Mutational analysis of a minibinder designed against a TIGR04338 family metallohydrolase

The target was a bacterial metallohydrolase of the TIGR04338 family, possibly a single domain of the full protein.

Target sequence: MTTQNRDVHRSAVYRAEDQWSATLDRGGVVDFFGSVIDVPEQLRFGSLEAAQTYVDDVVAHLGVPPVRVRHRRGGTRAHFSQGEIAIPTTHGWAMRESVVLHEVAHHVCFTDRSSGAHDRYFAATMLVLADIRFGPGAALLLRTGYQAAGVPVEETV

Starting sequence of the 68-residue minibinder: QPRIIYFRNGDQLLAKATITREEDSDEDGDTQVFYAIVEDANGNSTEMRVLYNKKTGKHRFKGRRRER

Co-folded model of the target and the binder:
Amino acid sequence: MTTQNRDVHRSAVYRAEDQWSATLDRGGVVDFFGSVIDVPEQLRFGSLEAAQTYVDDVVAHLGVPPVRVRHRRGGTRAHFSQGEIAIPTTHGWAMRESVVLHEVAHHVCFTDRSSGAHDRYFAATMLVLADIRFGPGAALLLRTGYQAAGVPVEETV
Amino acid sequence: QPRIIYFRNGDQLLAKATITREEDSDEDGDTQVFYAIVEDANGNSTEMRVLYNKKTGKHRFKGRRRER
């Protein structure tokens, strides 16, 4: 038995989400396996206060505990650490709705399962959040992006 | 019999859209409007508005309008 905690899907999750997030930066019409799907343009937050308000709305809708959004010094990615969402506000790309939702997914998984890994539960949570905030077209696009990247995305009750 | 649109990646079915309702508006234009239940491979489903381009044969799936 290894004592290491391995997050084997981390790179695949970020690759899929980076492509997905870029699509959401424009919104509009996306080719999808012989059809086209509309996706909305994602929000960009002008301040931590705006991001905190957004997160508060999302967690309240889900019925999960509130989570603090704070500034991250050092680094270029948002991350979930010590029960908080940390965003490098000096990097405008990090103040995007899809990036913040990724950290909300970590908060949910940590609350429900004490997990911080980019595992199948993370992916399932992210797909739920994508559906709630962007709608079913965006969620379907993310699901196929995860599948193409090798992220486990099966889930039913 | 309802019309079904399949979203496939090779042999893998990713989702299907079952047309449930058709609007009669704008029949001499390029676009016909339907509503569909889109089901993914895991059984999750939602309704989407579908615009069908009569000249190209393409379906365009519209998401739910974003709230505020």

The site on the target combined a region of strands and loops, running from Val29 to Leu43, with a largely helical surface extending from Asp131 to Ala148. The target's Glu97 and a loop carrying Val151 and Val153 also contributed. All structures and effects on binding described here were computed rather than measured. Each mutant was made from, and compared with, the best design so far.

1. As for N9I+N42R, the binder was predicted to bind worse than the starting design. Polar asparagines gave way to a hydrophobic residue in the binder's first strand and a charged one in a loop. Neither design could be placed reliably on the target, so contacts offered no explanation.

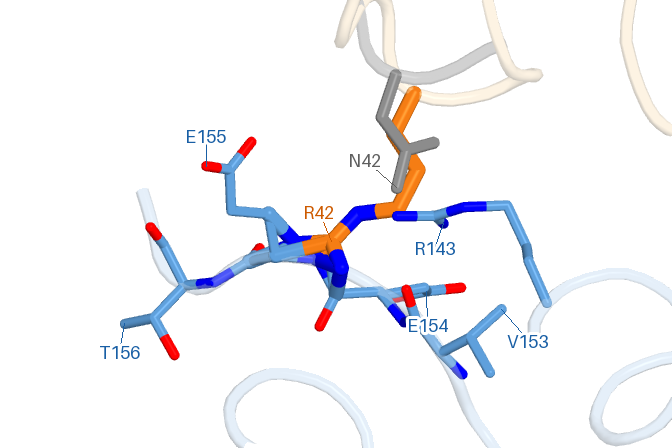
The N42R mutation near target Arg143, Val153 and Glu154, with the old side chain in gray, the new one in orange and target residues in blue. The close-ups each come from a single predicted structure, whose polar contacts are dashed; some don't hold up in repeat predictions, and the text doesn't count them.

2. With F7Y+R60M engineered into the binder, the target was expected to find it an essentially unchanged partner. The mutations added a hydroxyl to the first strand and removed a positive charge from the fifth. The binding mode remained undefined, and the starting design was retained.

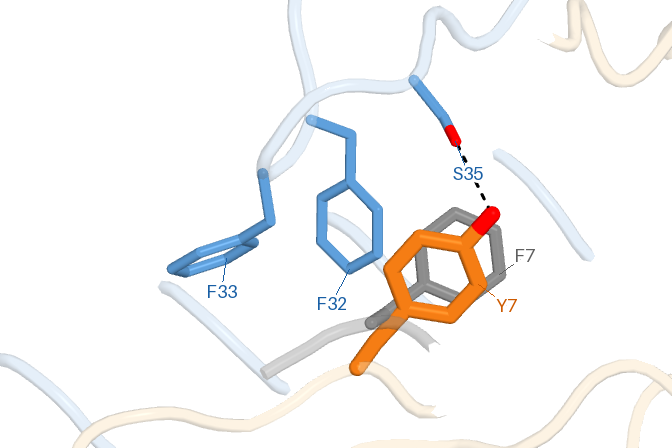
The F7Y mutation beside target Phe32, Phe33 and Ser35.

3. In short, A41G+M48F gave much better predicted binding and was carried forward. A defined complex emerged, in which Phe48, on the binder's fourth strand, lay against target Ile37, Pro136, Gly137 and Leu140. The binder's Gly41, in a loop, made no persistent contact. A rigid aromatic ring plausibly filled this nonpolar patch better than flexible methionine, although glycine may also have eased the loop's geometry, and the two effects were not separated.

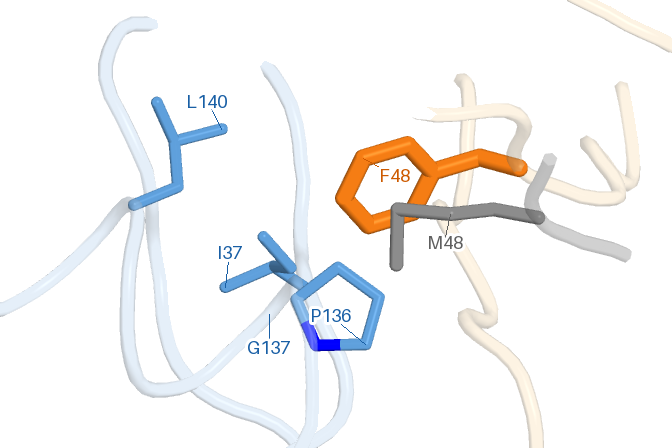
The M48F mutation with target Ile37, Pro136, Gly137 and Leu140.

4. Judged by the prediction, F7M was a large loss for binding. Phe7, on the binder's first strand, had rested against target Phe32 and Phe33, whereas the methionine mutant had no dependable placement. This suggested that the target's aromatic pair preferred a flat ring to a flexible hydrophobic chain.

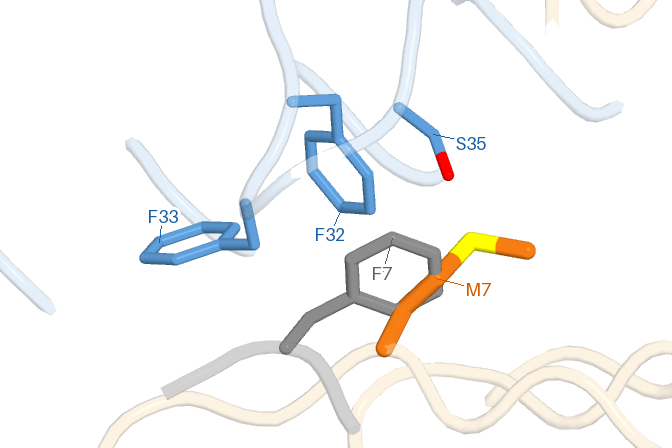
The F7M mutation beside target Phe32, Phe33 and Ser35.

5. When the binder took on R64I, the result was a large improvement in predicted binding, and the mutation was kept. The binder's loop residue Arg64 had touched target Pro136 and engaged Asp131 through a salt bridge and a hydrogen bond to its backbone; Ile64 only grazed Pro136. However, binder Arg65 took over the salt bridge, binder Lys62 paired with target Asp38, and binder Gln12 bonded to the backbone of target Gln147. Binder Arg66 meanwhile lost its contacts with target Pro40, Glu41 and Glu97. The benefit probably came from this rearrangement more than from isoleucine's own packing.

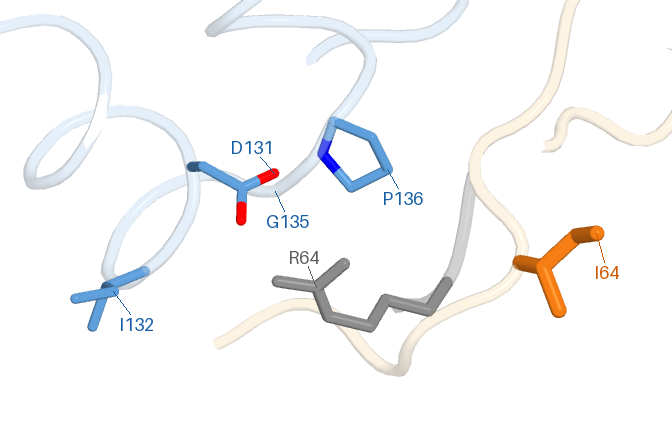
The R64I mutation near target Asp131, Ile132, Gly135 and Pro136.

6. As for T46S, the binder ended up binding worse in the prediction. Both side chains, on the fourth strand, touched target Pro136. Elsewhere, contacts appeared with target Phe33, Arg133 and Phe134, but binder Lys62 lost its salt bridge, and target Gln147 lost its hydrogen bond from binder Gln12 and its packing with binder Leu14. Threonine's branched side chain favors strand structure and may have kept the sheet better aligned.

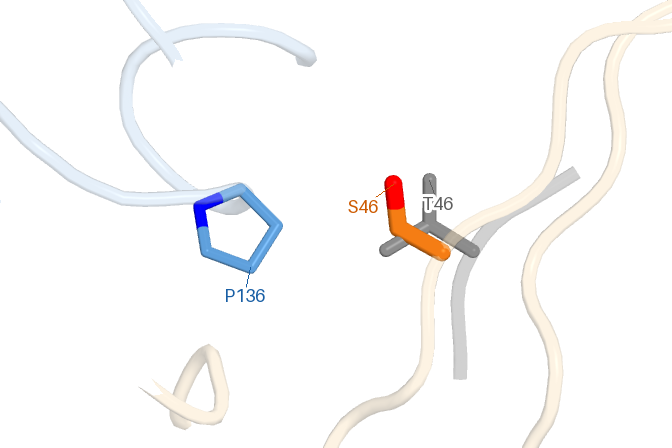
The T46S mutation beside target Pro136.

7. With Q12L+T46M introduced, the target was predicted to find the binder a much looser partner. No reliable complex remained. Leucine on the second strand lacked the polar side chain of Gln12, which had bonded to the backbone of target Gln147, and methionine was longer than the threonine that had met target Pro136. Either change could have been responsible.

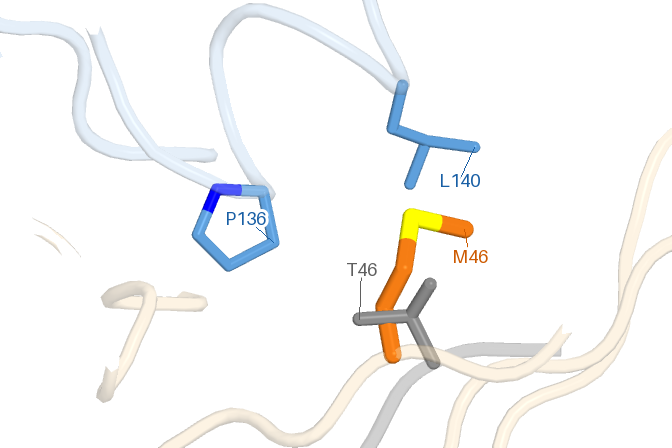
The T46M mutation near target Pro136 and Leu140.

8. In brief, F48V+R68V gave much worse predicted binding. The mutant had no well-defined position on the target. Valine was probably too short to cover target Pro136, Gly137 and Leu140 as binder Phe48 had. The binder also gave up its terminal Arg68, which had touched target Pro40, bonded to the Glu41 backbone and paired with Glu97, so the loss could not be assigned to one position.

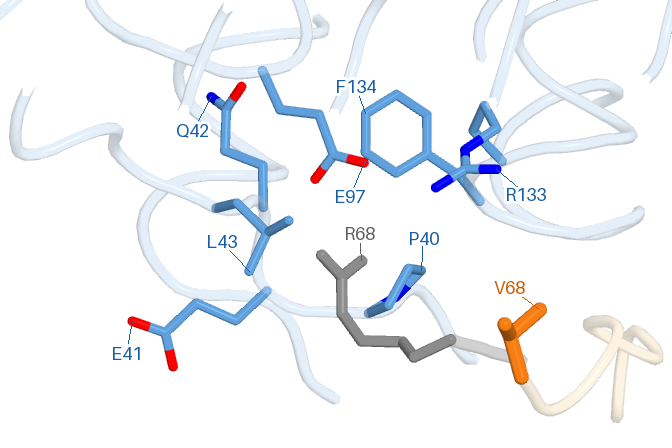
The R68V mutation, with the mutant laid onto the earlier design's pose, near target Pro40, Glu41, Glu97 and Arg133.

9. On the computed evidence, Q12I+R68M was a large loss for binding. Binder Ile12 merely brushed target Gln147, where glutamine had formed a hydrogen bond. Binder Met68 lay against target Arg133 in place of arginine's contacts with Pro40, Glu41 and Glu97, and the salt bridge from binder Lys62 to target Asp38 also disappeared. Nonpolar side chains appeared to be poor substitutes at one or both positions.

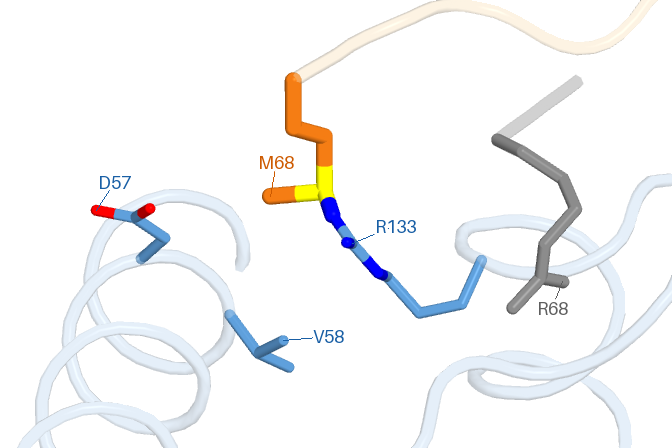
The R68M mutation, with the old binder laid onto the new pose, near target Asp57, Val58 and Arg133.

10. When the binder took on F7H+N42Y, the result was an improvement in predicted binding, and this became the best design so far. Binder His7 preserved the ring contacts with target Phe32 and Phe33 and added a hydrogen bond to Ser35. Binder Asn42 had touched target Glu154, whereas Tyr42 lay against Arg143, Tyr146, Gln147 and Val153 and bonded to the backbones of Gln147 and Val151. The backbone of binder Gly41 also bonded to target Gln147, while binder Arg68 left target Pro40. Both new rings combined packing with hydrogen bonding, so either might have supplied the gain.

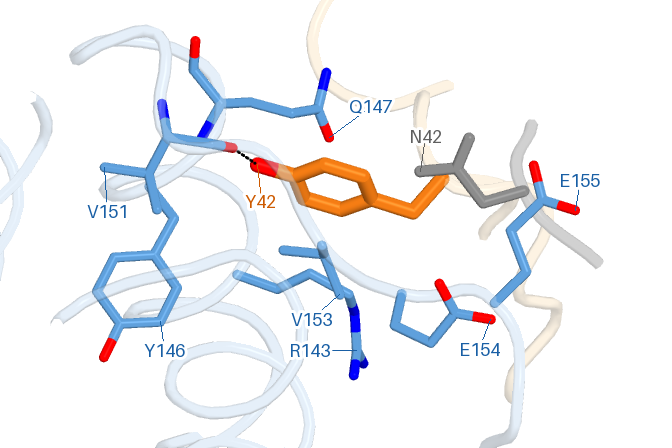
The N42Y mutation among target Arg143, Tyr146, Gln147, Val151, Val153 and Glu154.

11. As for H7P+Y42D, the binder was predicted to bind far worse. Both recently acquired rings were removed, and the complex became uncertain. Proline probably distorted the first strand opposite target Phe32 and Phe33, while a short, charged aspartate was unlikely to reproduce tyrosine's packing against target Tyr146 and Val153.

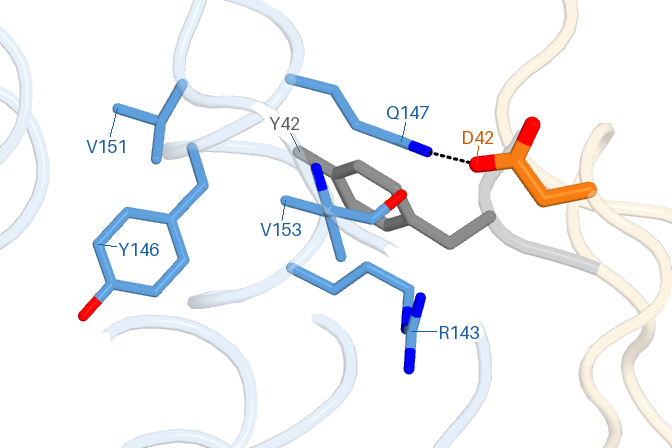
The Y42D mutation among target Arg143, Tyr146, Gln147, Val151 and Val153.

12. With V38F engineered in, the target was expected to find the binder a much looser partner. Val38, on the binder's third strand, had contacted target Leu140, and the mutant could not be positioned with confidence. Because binder Phe48 already met the same leucine, there may have been no room for another large ring.

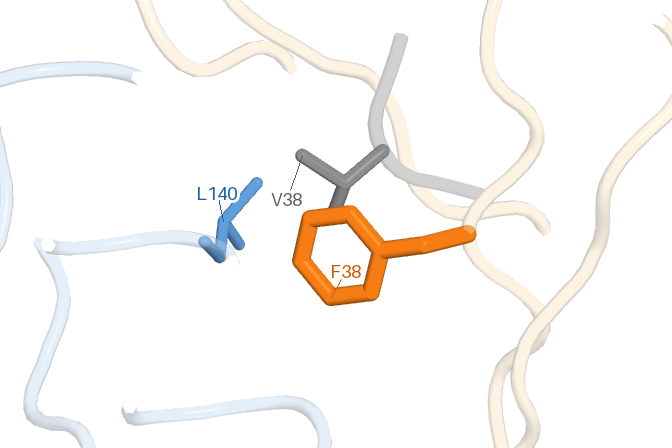
The V38F mutation beside target Leu140.

13. In short, F48V+R60W gave much worse computed binding. Arg60, on the binder's fifth strand, had lain along target Val29 and Val36 and formed a salt bridge with Asp38, which tryptophan could not provide. As in the earlier mutant containing F48V, no reliable complex remained. This was consistent with a need for binder Phe48, although F48V was never tested alone.

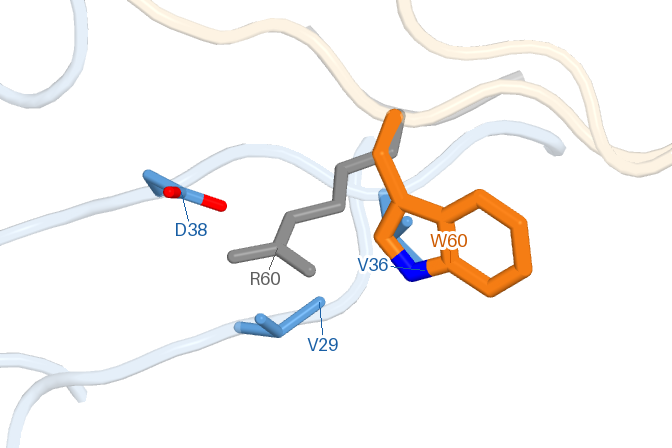
The R60W mutation, with the mutant laid onto the earlier design's pose, near target Val29, Val36 and Asp38.

14. Judged by the prediction, N9M made little difference to binding and was not retained. Asn9, on the binder's first strand, had touched target Ala148. Methionine kept that contact and reached target Phe33, while binder Phe48 gained contact with target Ile37. The contacts did not explain why this extra packing brought no benefit.

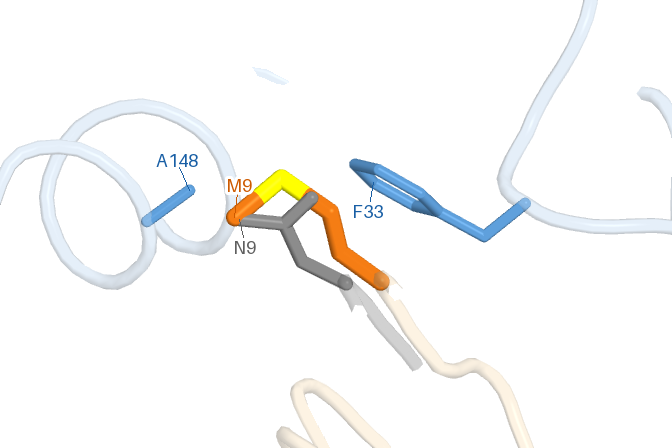
The N9M mutation near target Phe33 and Ala148.

15. When the binder took on L14A+R65P, the result was a large loss of predicted binding. Leu14, on the binder's second strand, had spanned target Phe33, Thr144, Gln147 and Ala148, with a backbone hydrogen bond to Gln147; alanine reached only Phe33 and Thr144. Binder Pro65 kept none of arginine's contacts with target Asp131 and Pro136. Binder Gln12 and Gly41 also lost their bonds to target Gln147, and new packing against target Phe32, Phe33 and Ile37 evidently did not compensate.

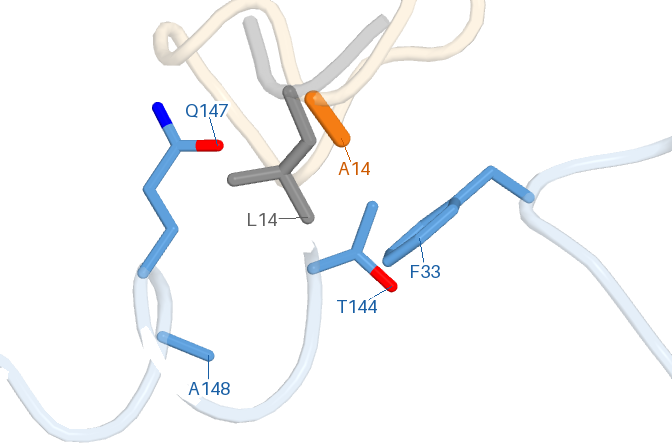
The L14A mutation among target Phe33, Thr144, Gln147 and Ala148.

16. As for L14Q, the binder ended up binding far worse in the prediction. Its placement on the target became unreliable, and this single mutation isolated the importance of binder Leu14. Glutamine is similar in size, so the likely cost was burying a polar amide between target Phe33 and Ala148.

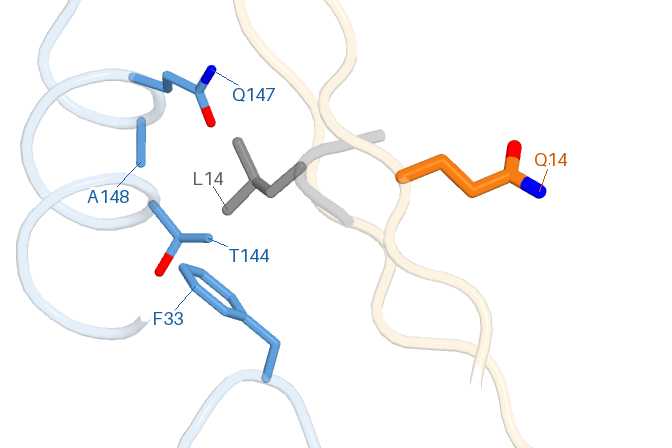
The L14Q mutation with target Phe33, Thr144, Gln147 and Ala148.

17. With L14F+K62L introduced, the target was predicted to find the binder a much looser partner. Binder Phe14 touched the same residues as leucine, but target Gln147 lost its hydrogen bonds with binder positions 12, 14 and 41. On the binder's fifth strand, Leu62 touched target Asp38 without the former salt bridge, and Arg60 lost contact with target Val29. The larger ring may have pushed the binder away from the helix, although the lost charge could equally have mattered.

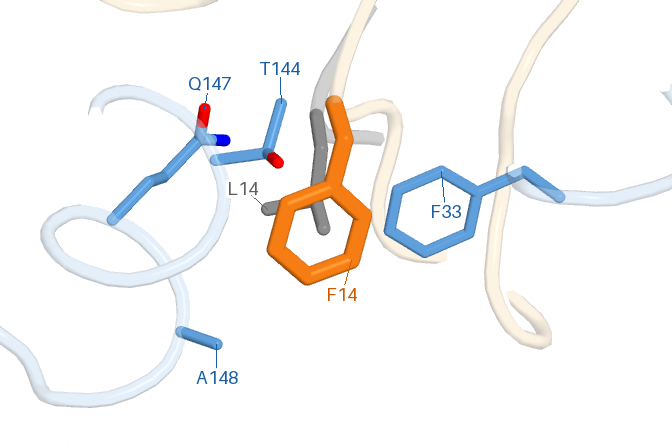
The L14F mutation beside target Phe33, Thr144, Gln147 and Ala148.

The best design overall was mutant 10, which carried F7H+A41G+N42Y+M48F+R64I. It was predicted to bind far better than the starting design, with a confidently modelled interface.

Final sequence: QPRIIYHRNGDQLLAKATITREEDSDEDGDTQVFYAIVEDGYGNSTEFRVLYNKKTGKHRFKGIRRER

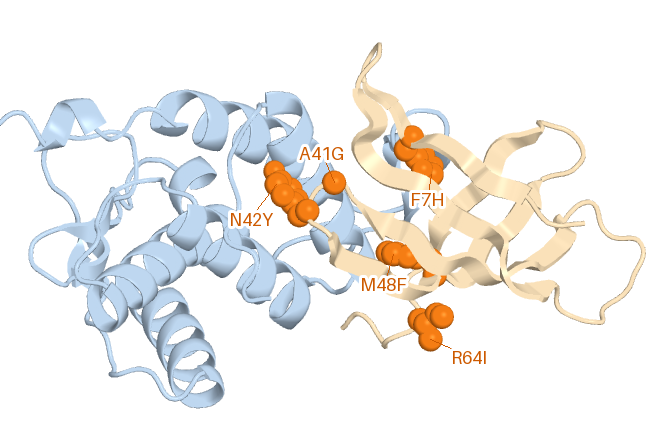
The whole final complex, with the target in pale blue, the binder in pale orange and side chains that differ from the start as orange spheres.

Taken together, the predictions favored closely fitted hydrophobic side chains against the target's helical surface: binder Phe48 over target Pro136, Gly137 and Leu140, a compact Val38 beside it, and binder Leu14 between target Phe33 and the helix. They also favored a ring at binder position 7, facing target Phe32 and Phe33, and tyrosine at position 42, although His7 and Tyr42 were only introduced together. Target Gln147 served as a polar anchor, hydrogen-bonded by binder Gln12, Leu14, Gly41 and Tyr42.

Around this core, binder His59 and Phe61 paired backbone to backbone with the target strand carrying Val36 and Asp38. The favored design also matched the target's charges, with binder Arg60 and Lys62 facing target Asp38, Arg65 facing Asp131, Arg68 facing Glu97, and Asp40 facing Arg143. Binder position 64 was an exception, where isoleucine was preferred to arginine. The predictions argued directly against methionine at binder position 7, glutamine at 14, phenylalanine at 38 and serine at 46. Less directly, through paired mutations, they argued against shrinking binder Phe48 or exchanging the final design's salt bridges and hydrogen bonds for nonpolar contact.